Substitutions in a minibinder against a DUF2116 family Zn-ribbon protein

The target is a DUF2116 family Zn-ribbon domain-containing protein from Bacteroidota, or possibly one domain of it.

Target sequence: MQTLVEKRCRECNKKLIGRADKKFCSDQCRTSFNNKLNSDENNYVRNVNNILRRNRRILKELNKTGKSKVSRERLNEKGFDFLYHTSSYKTKEGSLYYYCYEQGYLPVENNYYLLVVRKEYP

Starting binder sequence: SRRRRLLARLDFRALADAAPAELERAARVLERRYGVPDALELLRELRELYRGVSASHARDHFAVQLRFNRGLSEERVEAIFRDAAQ

Backbone model:
Amino acid sequence: MQTLVEKRCRECNKKLIGRADKKFCSDQCRTSFNNKLNSDENNYVRNVNNILRRNRRILKELNKTGKSKVSRERLNEKGFDFLYHTSSYKTKEGSLYYYCYEQGYLPVENNYYLLVVRKEYP
Amino acid sequence: SRRRRLLARLDFRALADAAPAELERAARVLERRYGVPDALELLRELRELYRGVSASHARDHFAVQLRFNRGLSEERVEAIFRDAAQ
């Protein structure tokens, strides 16, 4: 009694011959498929990390004193990306701080932001 | 109480109008009773920073400064604001 299932290599799409659980025609195709999958996932993570690093650098440059006030326009001019932060903190009064690592920003009146630095001690 | 009145200068709408001696007295309370290091320098810088900022946003920013840049516990920060309010 024989069970034949037409399956194709996930990388090259050639017809597979053999056991029903076979997924790749060769180790080369298996390695190539897995490398592409890992590369796409790593690229996505790397891109978000780069945005966060850029945001952090912008905040640090604008906040040399640790307690600066900047306009939203100035952040935009520097290329700040408001979609990305590492964390947020909600105060008891309902204000919401955003942080790119240790560099924080609080939206305040008239499209300004108060900048803060939280020290993280080991 | 007297401590409460001195801390009332942490109503950040009034900070810009505080006389130098009033800032100095509030800073001494912050330093001696609440352990805020370099409180006078901080208050002088913050009065300029908070121009045009609502009292609630200024208070929130000050709380973050106290917790993360001056090393106060959350409980001590809450005590400062509780005493300043009443």

All structures and effects described here are a model's predictions, plausible but untested by experiment.

The first variant made the substitution A63→R in the binder's fourth helix, where alanine had no lasting contact with the target. This was predicted to stabilize the complex, and the variant became the running best. The arginine lay against target K92 and formed a salt bridge with target E93, probably because it had the length and charge to reach that acidic loop residue. Binder S56 and H57 also gained contacts.

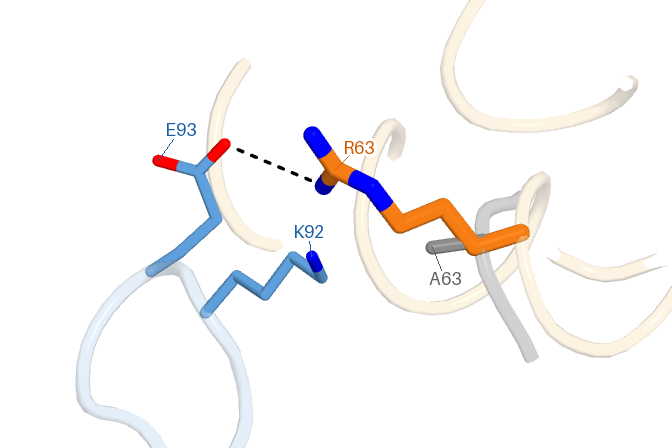
A63→R beside target K92 and E93, with the old side chain in gray, the new one in orange and target residues in blue. Throughout, dashed lines are the polar contacts of just the one model drawn; the text counts only contacts that most of the models share.

D60→S shortened a residue in the same helix that hydrogen-bonded to target T91 and S95 but sat near the like charge of E93. Computed binding stayed about level, and the substitution was not kept. Serine preserved the hydrogen bonds without the charge, though lost contacts at binder Y50, S56 and H57 may have offset any benefit.

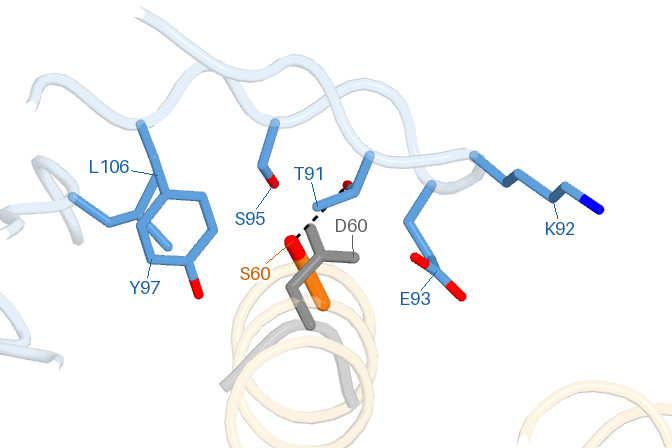
D60→S with target T91, E93 and S95.

E48→Y changed a residue of the third helix that had no persistent target contact. The modelled interaction got much weaker, and the binder could no longer be placed reliably. The contacts do not explain this loss.

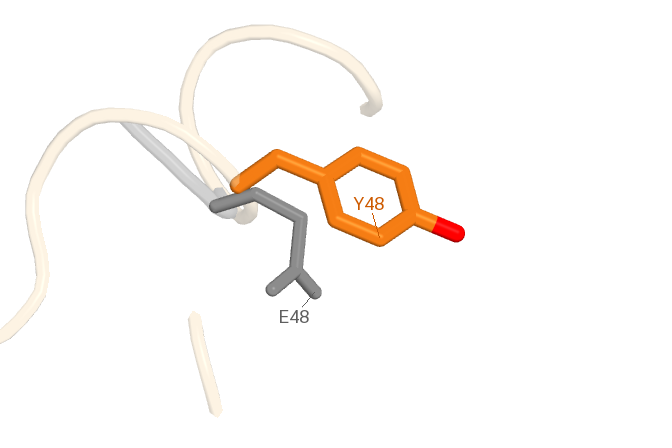
E48→Y, with no target residue near enough to draw.

H57→D replaced a fourth-helix histidine that hydrogen-bonded to target S95 and E109 and rested against L106 and V108. Computed binding fell sharply, leaving no dependable structure. Aspartate would likely cover the hydrophobic pair poorly and repel E109.

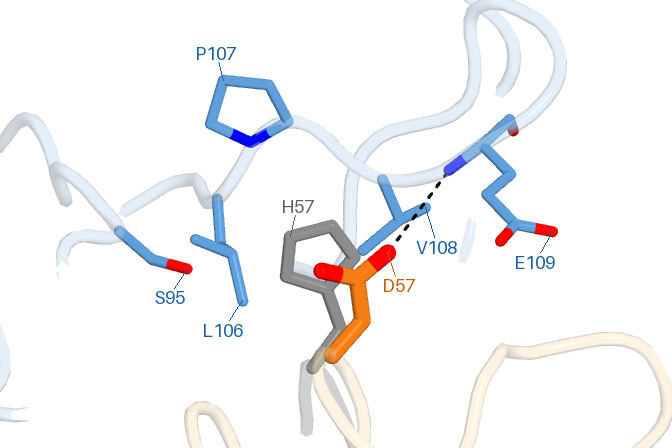
H57→D with target S95, L106, V108 and E109.

D60→Y + F68→Y altered both the hydrogen-bond partner of target T91 and S95 and the ring lying against target R118. The pair was predicted to destabilize the complex greatly, and the binding mode became uncertain. Crowding at position 60, where only small residues had fitted, is a plausible cause, but neither tyrosine was tested alone.

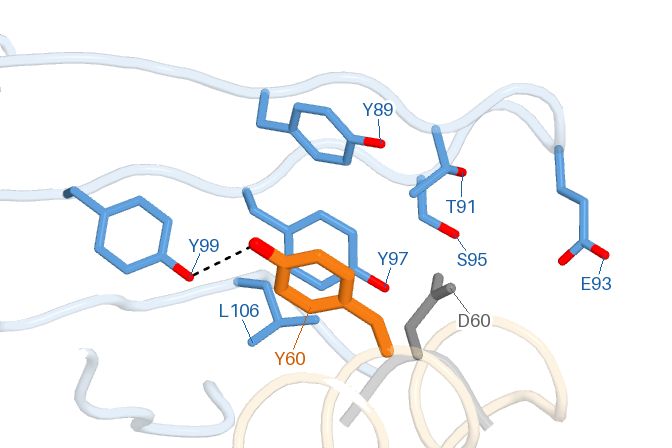
D60→Y with target T91, E93, S95 and Y97.

D60→S + Q65→L + E74→Q revisited the aspartate near target E93. Binder Q65 had touched target K67 and hydrogen-bonded to the backbone of G66, while E74, in the fifth helix, had only grazed target K92. The modelled interaction got stronger, and all three substitutions entered the running best. S60 hydrogen-bonded to target T91, E93 and S95, L65 kept the K67 contact, and Q74 had no steady partner. Leucine may suit the hydrocarbon stem of that lysine. Since D60→S alone had been neutral, the gain probably needed at least one of the other changes.

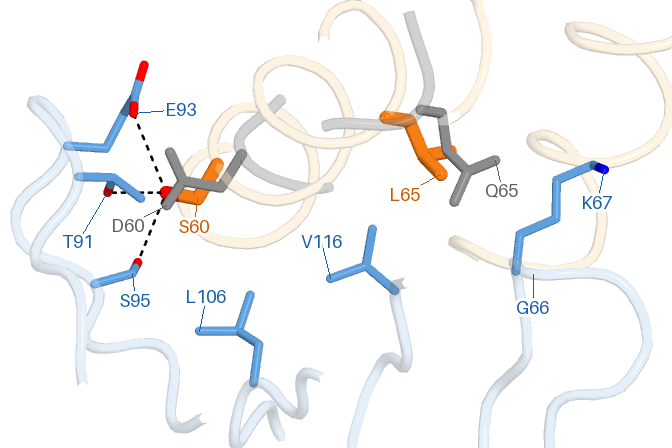
D60→S and Q65→L with target G66, K67, T91, E93 and S95.

R70→Y removed a positive charge in the fourth helix that lay close to the similarly charged target K67. Computed binding went down, so the arginine stayed. Tyrosine only brushed K67, and any relief of repulsion apparently counted for little. The contacts give no clear reason for the decline.

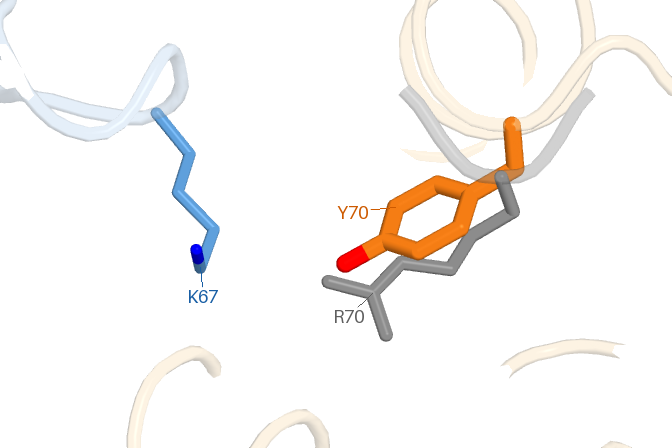
R70→Y beside target K67.

G52→E + R63→M + V64→F changed a loop glycine skimming target E109 and N110, the arginine paired with target E93, and a valine seated against target Y97 and V116. The modelled interaction became far weaker, with no trustworthy arrangement of the chains. Repulsion from E109, the lost salt bridge or an oversized ring at position 64 could each have contributed.

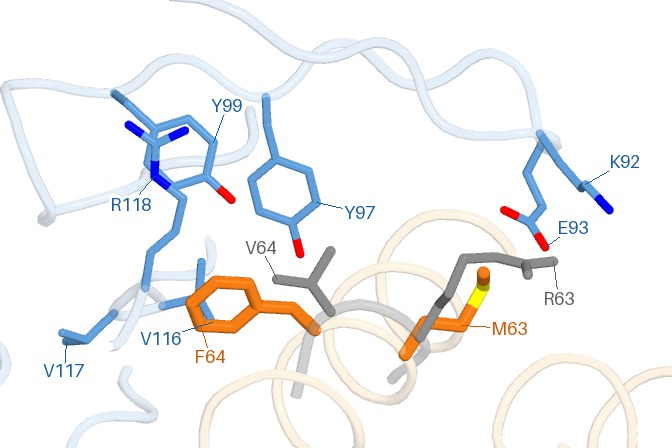
V64→F and R63→M with target K92, E93, Y97 and V116.

In V53→I + S56→A + L65→W, the loop valine had touched target V108, the fourth-helix serine had lightly met E93 and S95, and the leucine had rested on K67. The combination was predicted to destabilize the complex and was dropped. Yet I53 additionally reached target K69, W65 still met K67, and binder V64 and F68 picked up target Y89. A56 retained just a faint touch on E93. These contacts do not account for the loss, and show that a longer contact list need not mean better predicted binding.

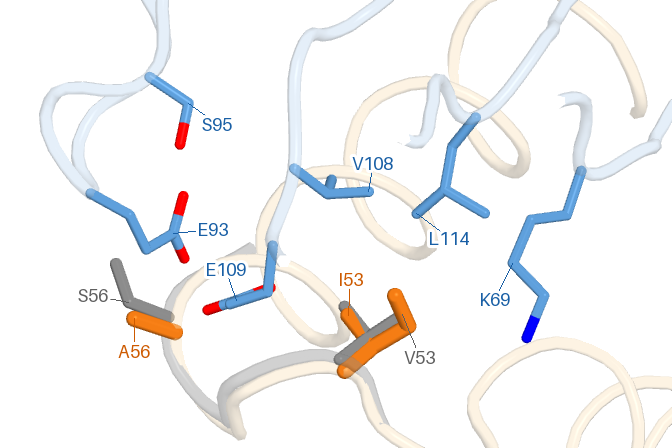
V53→I and S56→A with target K69, E93, S95 and V108.

L42→F + G52→A + E78→R involved a third-helix leucine against target K67, the loop glycine near E109 and N110, and a fifth-helix glutamate salt-bridged to K92. Computed binding dropped steeply, and the model settled on no convincing complex. Charge reversal beside K92 is one suspect. Added bulk at position 42 or the loss of glycine's backbone freedom could matter as well.

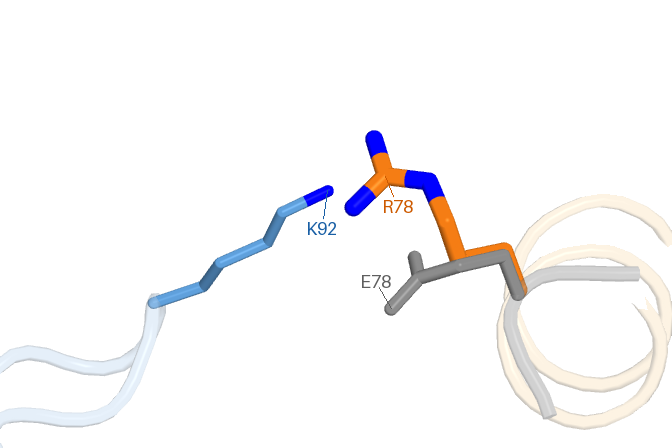
E78→R beside target K92.

E45→L replaced a third-helix glutamate that lay along target K67 and formed a salt bridge with it. A large destabilization of the complex was predicted, and the binder's position became unclear. Leucine could offer the lysine a nonpolar surface but no opposite charge, which suggests that the salt bridge mattered.

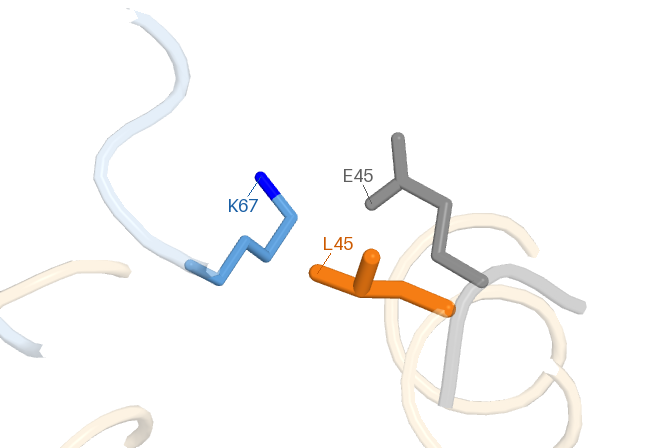
E45→L beside target K67.

V53→Y + R59→L changed the loop valine on target V108 and a fourth-helix arginine against target E93. The modelled interaction weakened severely, and no reliable pose emerged. Tyrosine may have been too large for the valine's site, while leucine removed a positive charge near E93. The two effects could not be separated.

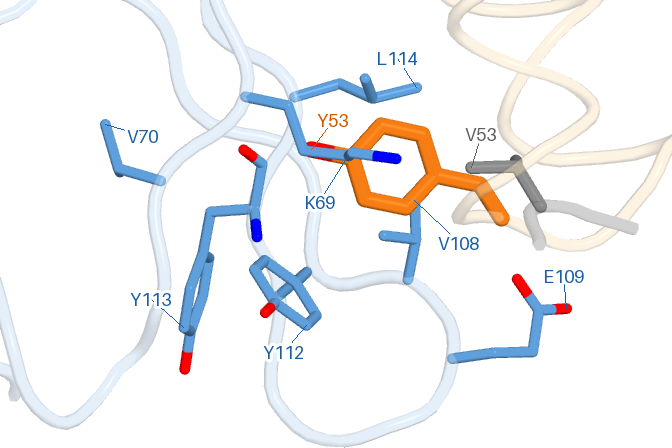
V53→Y with target K69, V108, E109 and L114.

E45→D + R51→L shortened the salt-bridge partner of target K67 and replaced a loop arginine with a backbone hydrogen bond to target K69. Computed binding went far down, without a credible structure to inspect. Aspartate kept the charge but may have lacked the reach. Leucine might instead have disturbed the loop, even though a backbone bond needs no particular side chain.

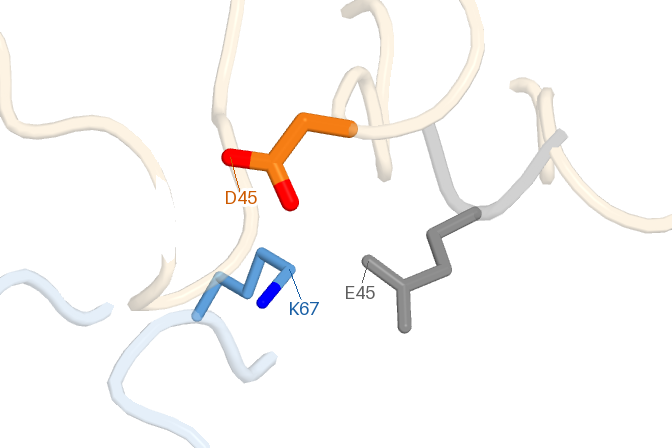
E45→D beside target K67.

L49→E altered a third-helix leucine that nestled against target K67, S68, K69 and L114, with a backbone hydrogen bond to K69. This was predicted to destabilize the complex heavily, and the docking became uncertain. Despite the nearby lysines, the site probably calls for a nonpolar group against L114 and the lysine stems.

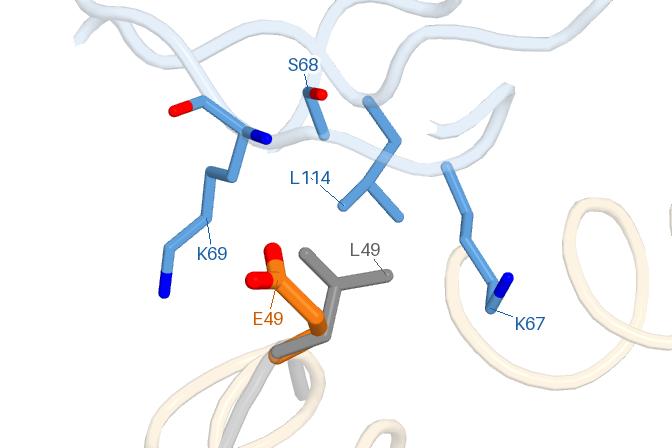
L49→E with target K67, S68, K69 and L114.

L49→T put a smaller, uncharged residue in place of the same leucine. Here too the modelled interaction got much weaker and yielded no dependable geometry. Unwanted charge therefore cannot be the whole story at this position. Threonine probably filled the space poorly, and its branching near the backbone is less suited to a helix.

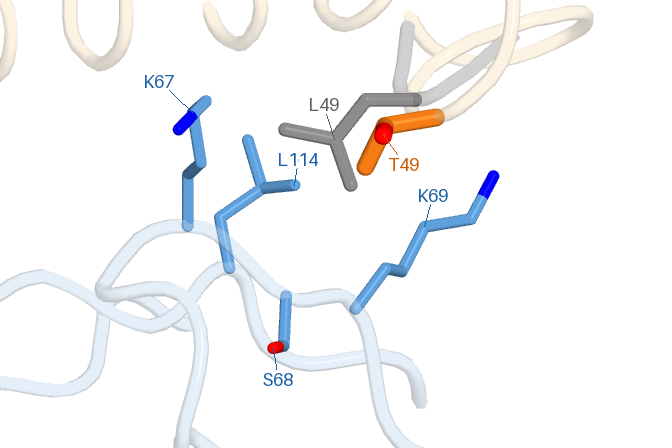
L49→T with target K67, S68, K69 and L114.

L49→W + H57→F enlarged that leucine and replaced the histidine that touched target V108 and hydrogen-bonded to E109. Computed binding plunged, and the complex was left poorly defined. Tryptophan may have overfilled its site, and phenylalanine could not supply the histidine's hydrogen bond. Either might have been enough.

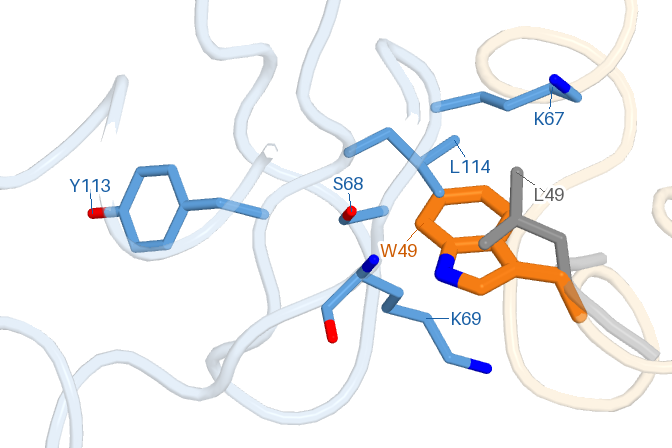
L49→W with target K67, S68, K69 and L114.

F68→Y + R70→K + E78→S changed the ring on target R118, the arginine near K67 and the glutamate paired with K92. The modelled interaction was essentially unchanged, and the running best stood. Y68 reached target K119 as well as R118, K70 met V117, and S78 gave up the salt bridge. Binder S60 exchanged its hydrogen bond to target T91 for one to Y97, while binder H57 and R59 lost some contact. Gains and losses may have cancelled. The tolerance of Y68 here also points to Y60 as the likelier problem in the earlier tyrosine pair.

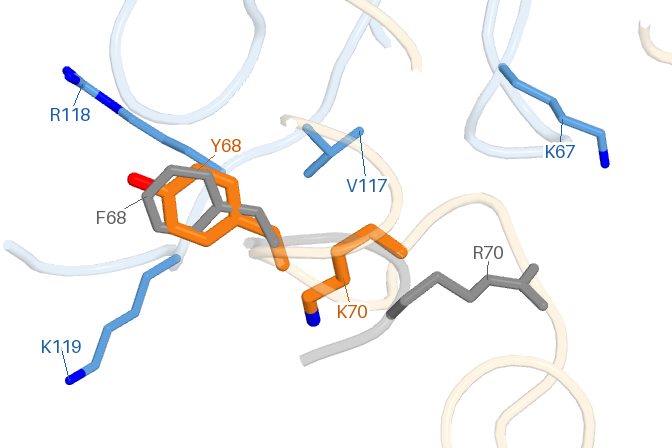
F68→Y and R70→K with target K67, V117, R118 and K119.

S56→R + F68→H replaced the serine at the fringe of target E93 and S95 and the phenylalanine against R118. Computed binding went up, making this the running best. R56 lay against E93 and hydrogen-bonded to S95, while H68 kept the R118 contact and added a hydrogen bond to the backbone of target K119. Both new side chains could donate hydrogen bonds that the old ones had not made, a likely source of the gain, though neither was tested separately.

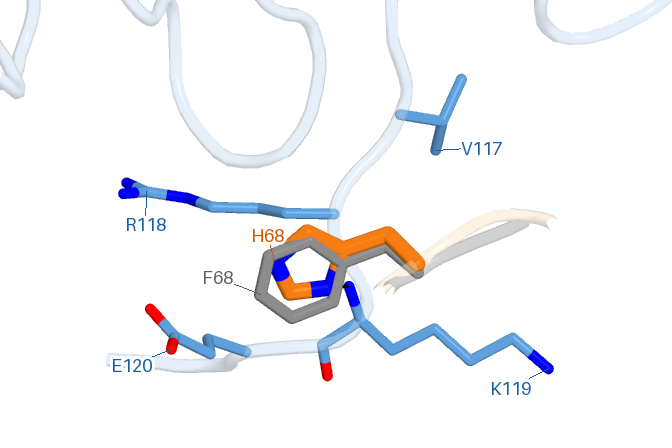
F68→H with target V117, R118, K119 and E120.

The best design overall carried S56→R + D60→S + A63→R + Q65→L + F68→H + E74→Q. Its predicted binding was far stronger than that of the starting design, and its interface was modelled with confidence.

Final binder sequence: SRRRRLLARLDFRALADAAPAELERAARVLERRYGVPDALELLRELRELYRGVSARHARSHFRVLLRHNRGLSQERVEAIFRDAAQ

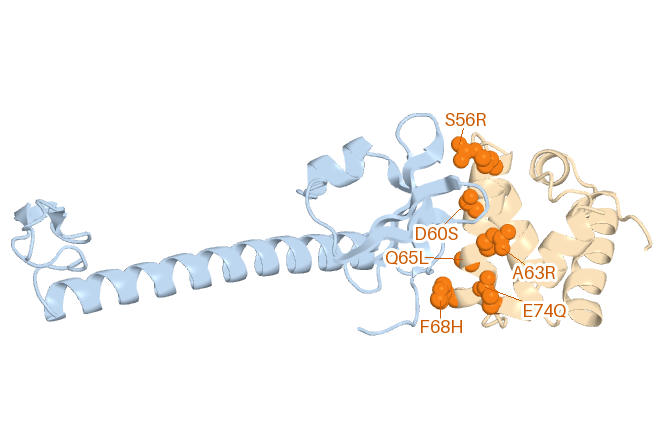
The whole final complex, with the target in pale blue, the binder in pale orange and side chains that differ from the start as orange spheres.

For this target, the predictions favor keeping the anchors in the binder's third helix and adjoining loop. These are a glutamate at 45 to pair with target K67 and a leucine at 49 against target K67, S68, K69 and L114. In the fourth helix, they favor histidine at 57 beside target V108 and E109. The modelled interface also uses compact hydrophobic residues at binder positions 42, 53 and 64, and hydrogen bonds from binder R51, S54 and H61.

Around target T91, E93 and S95, the predictions favor a small hydrogen-bonding residue at binder position 60 flanked by arginines at 56, 59 and 63, with the clearest evidence for 63. Leucine at 65 and a hydrogen-bonding ring at 68 also appeared in improved variants. The predictions argue against removing the charge at 45, a polar residue at 49, an acid at 57, and tyrosine at 48 or 70. Large aromatic residues at 42, 49, 53, 60, 64 or 65 also look risky, although each was tried only alongside other substitutions.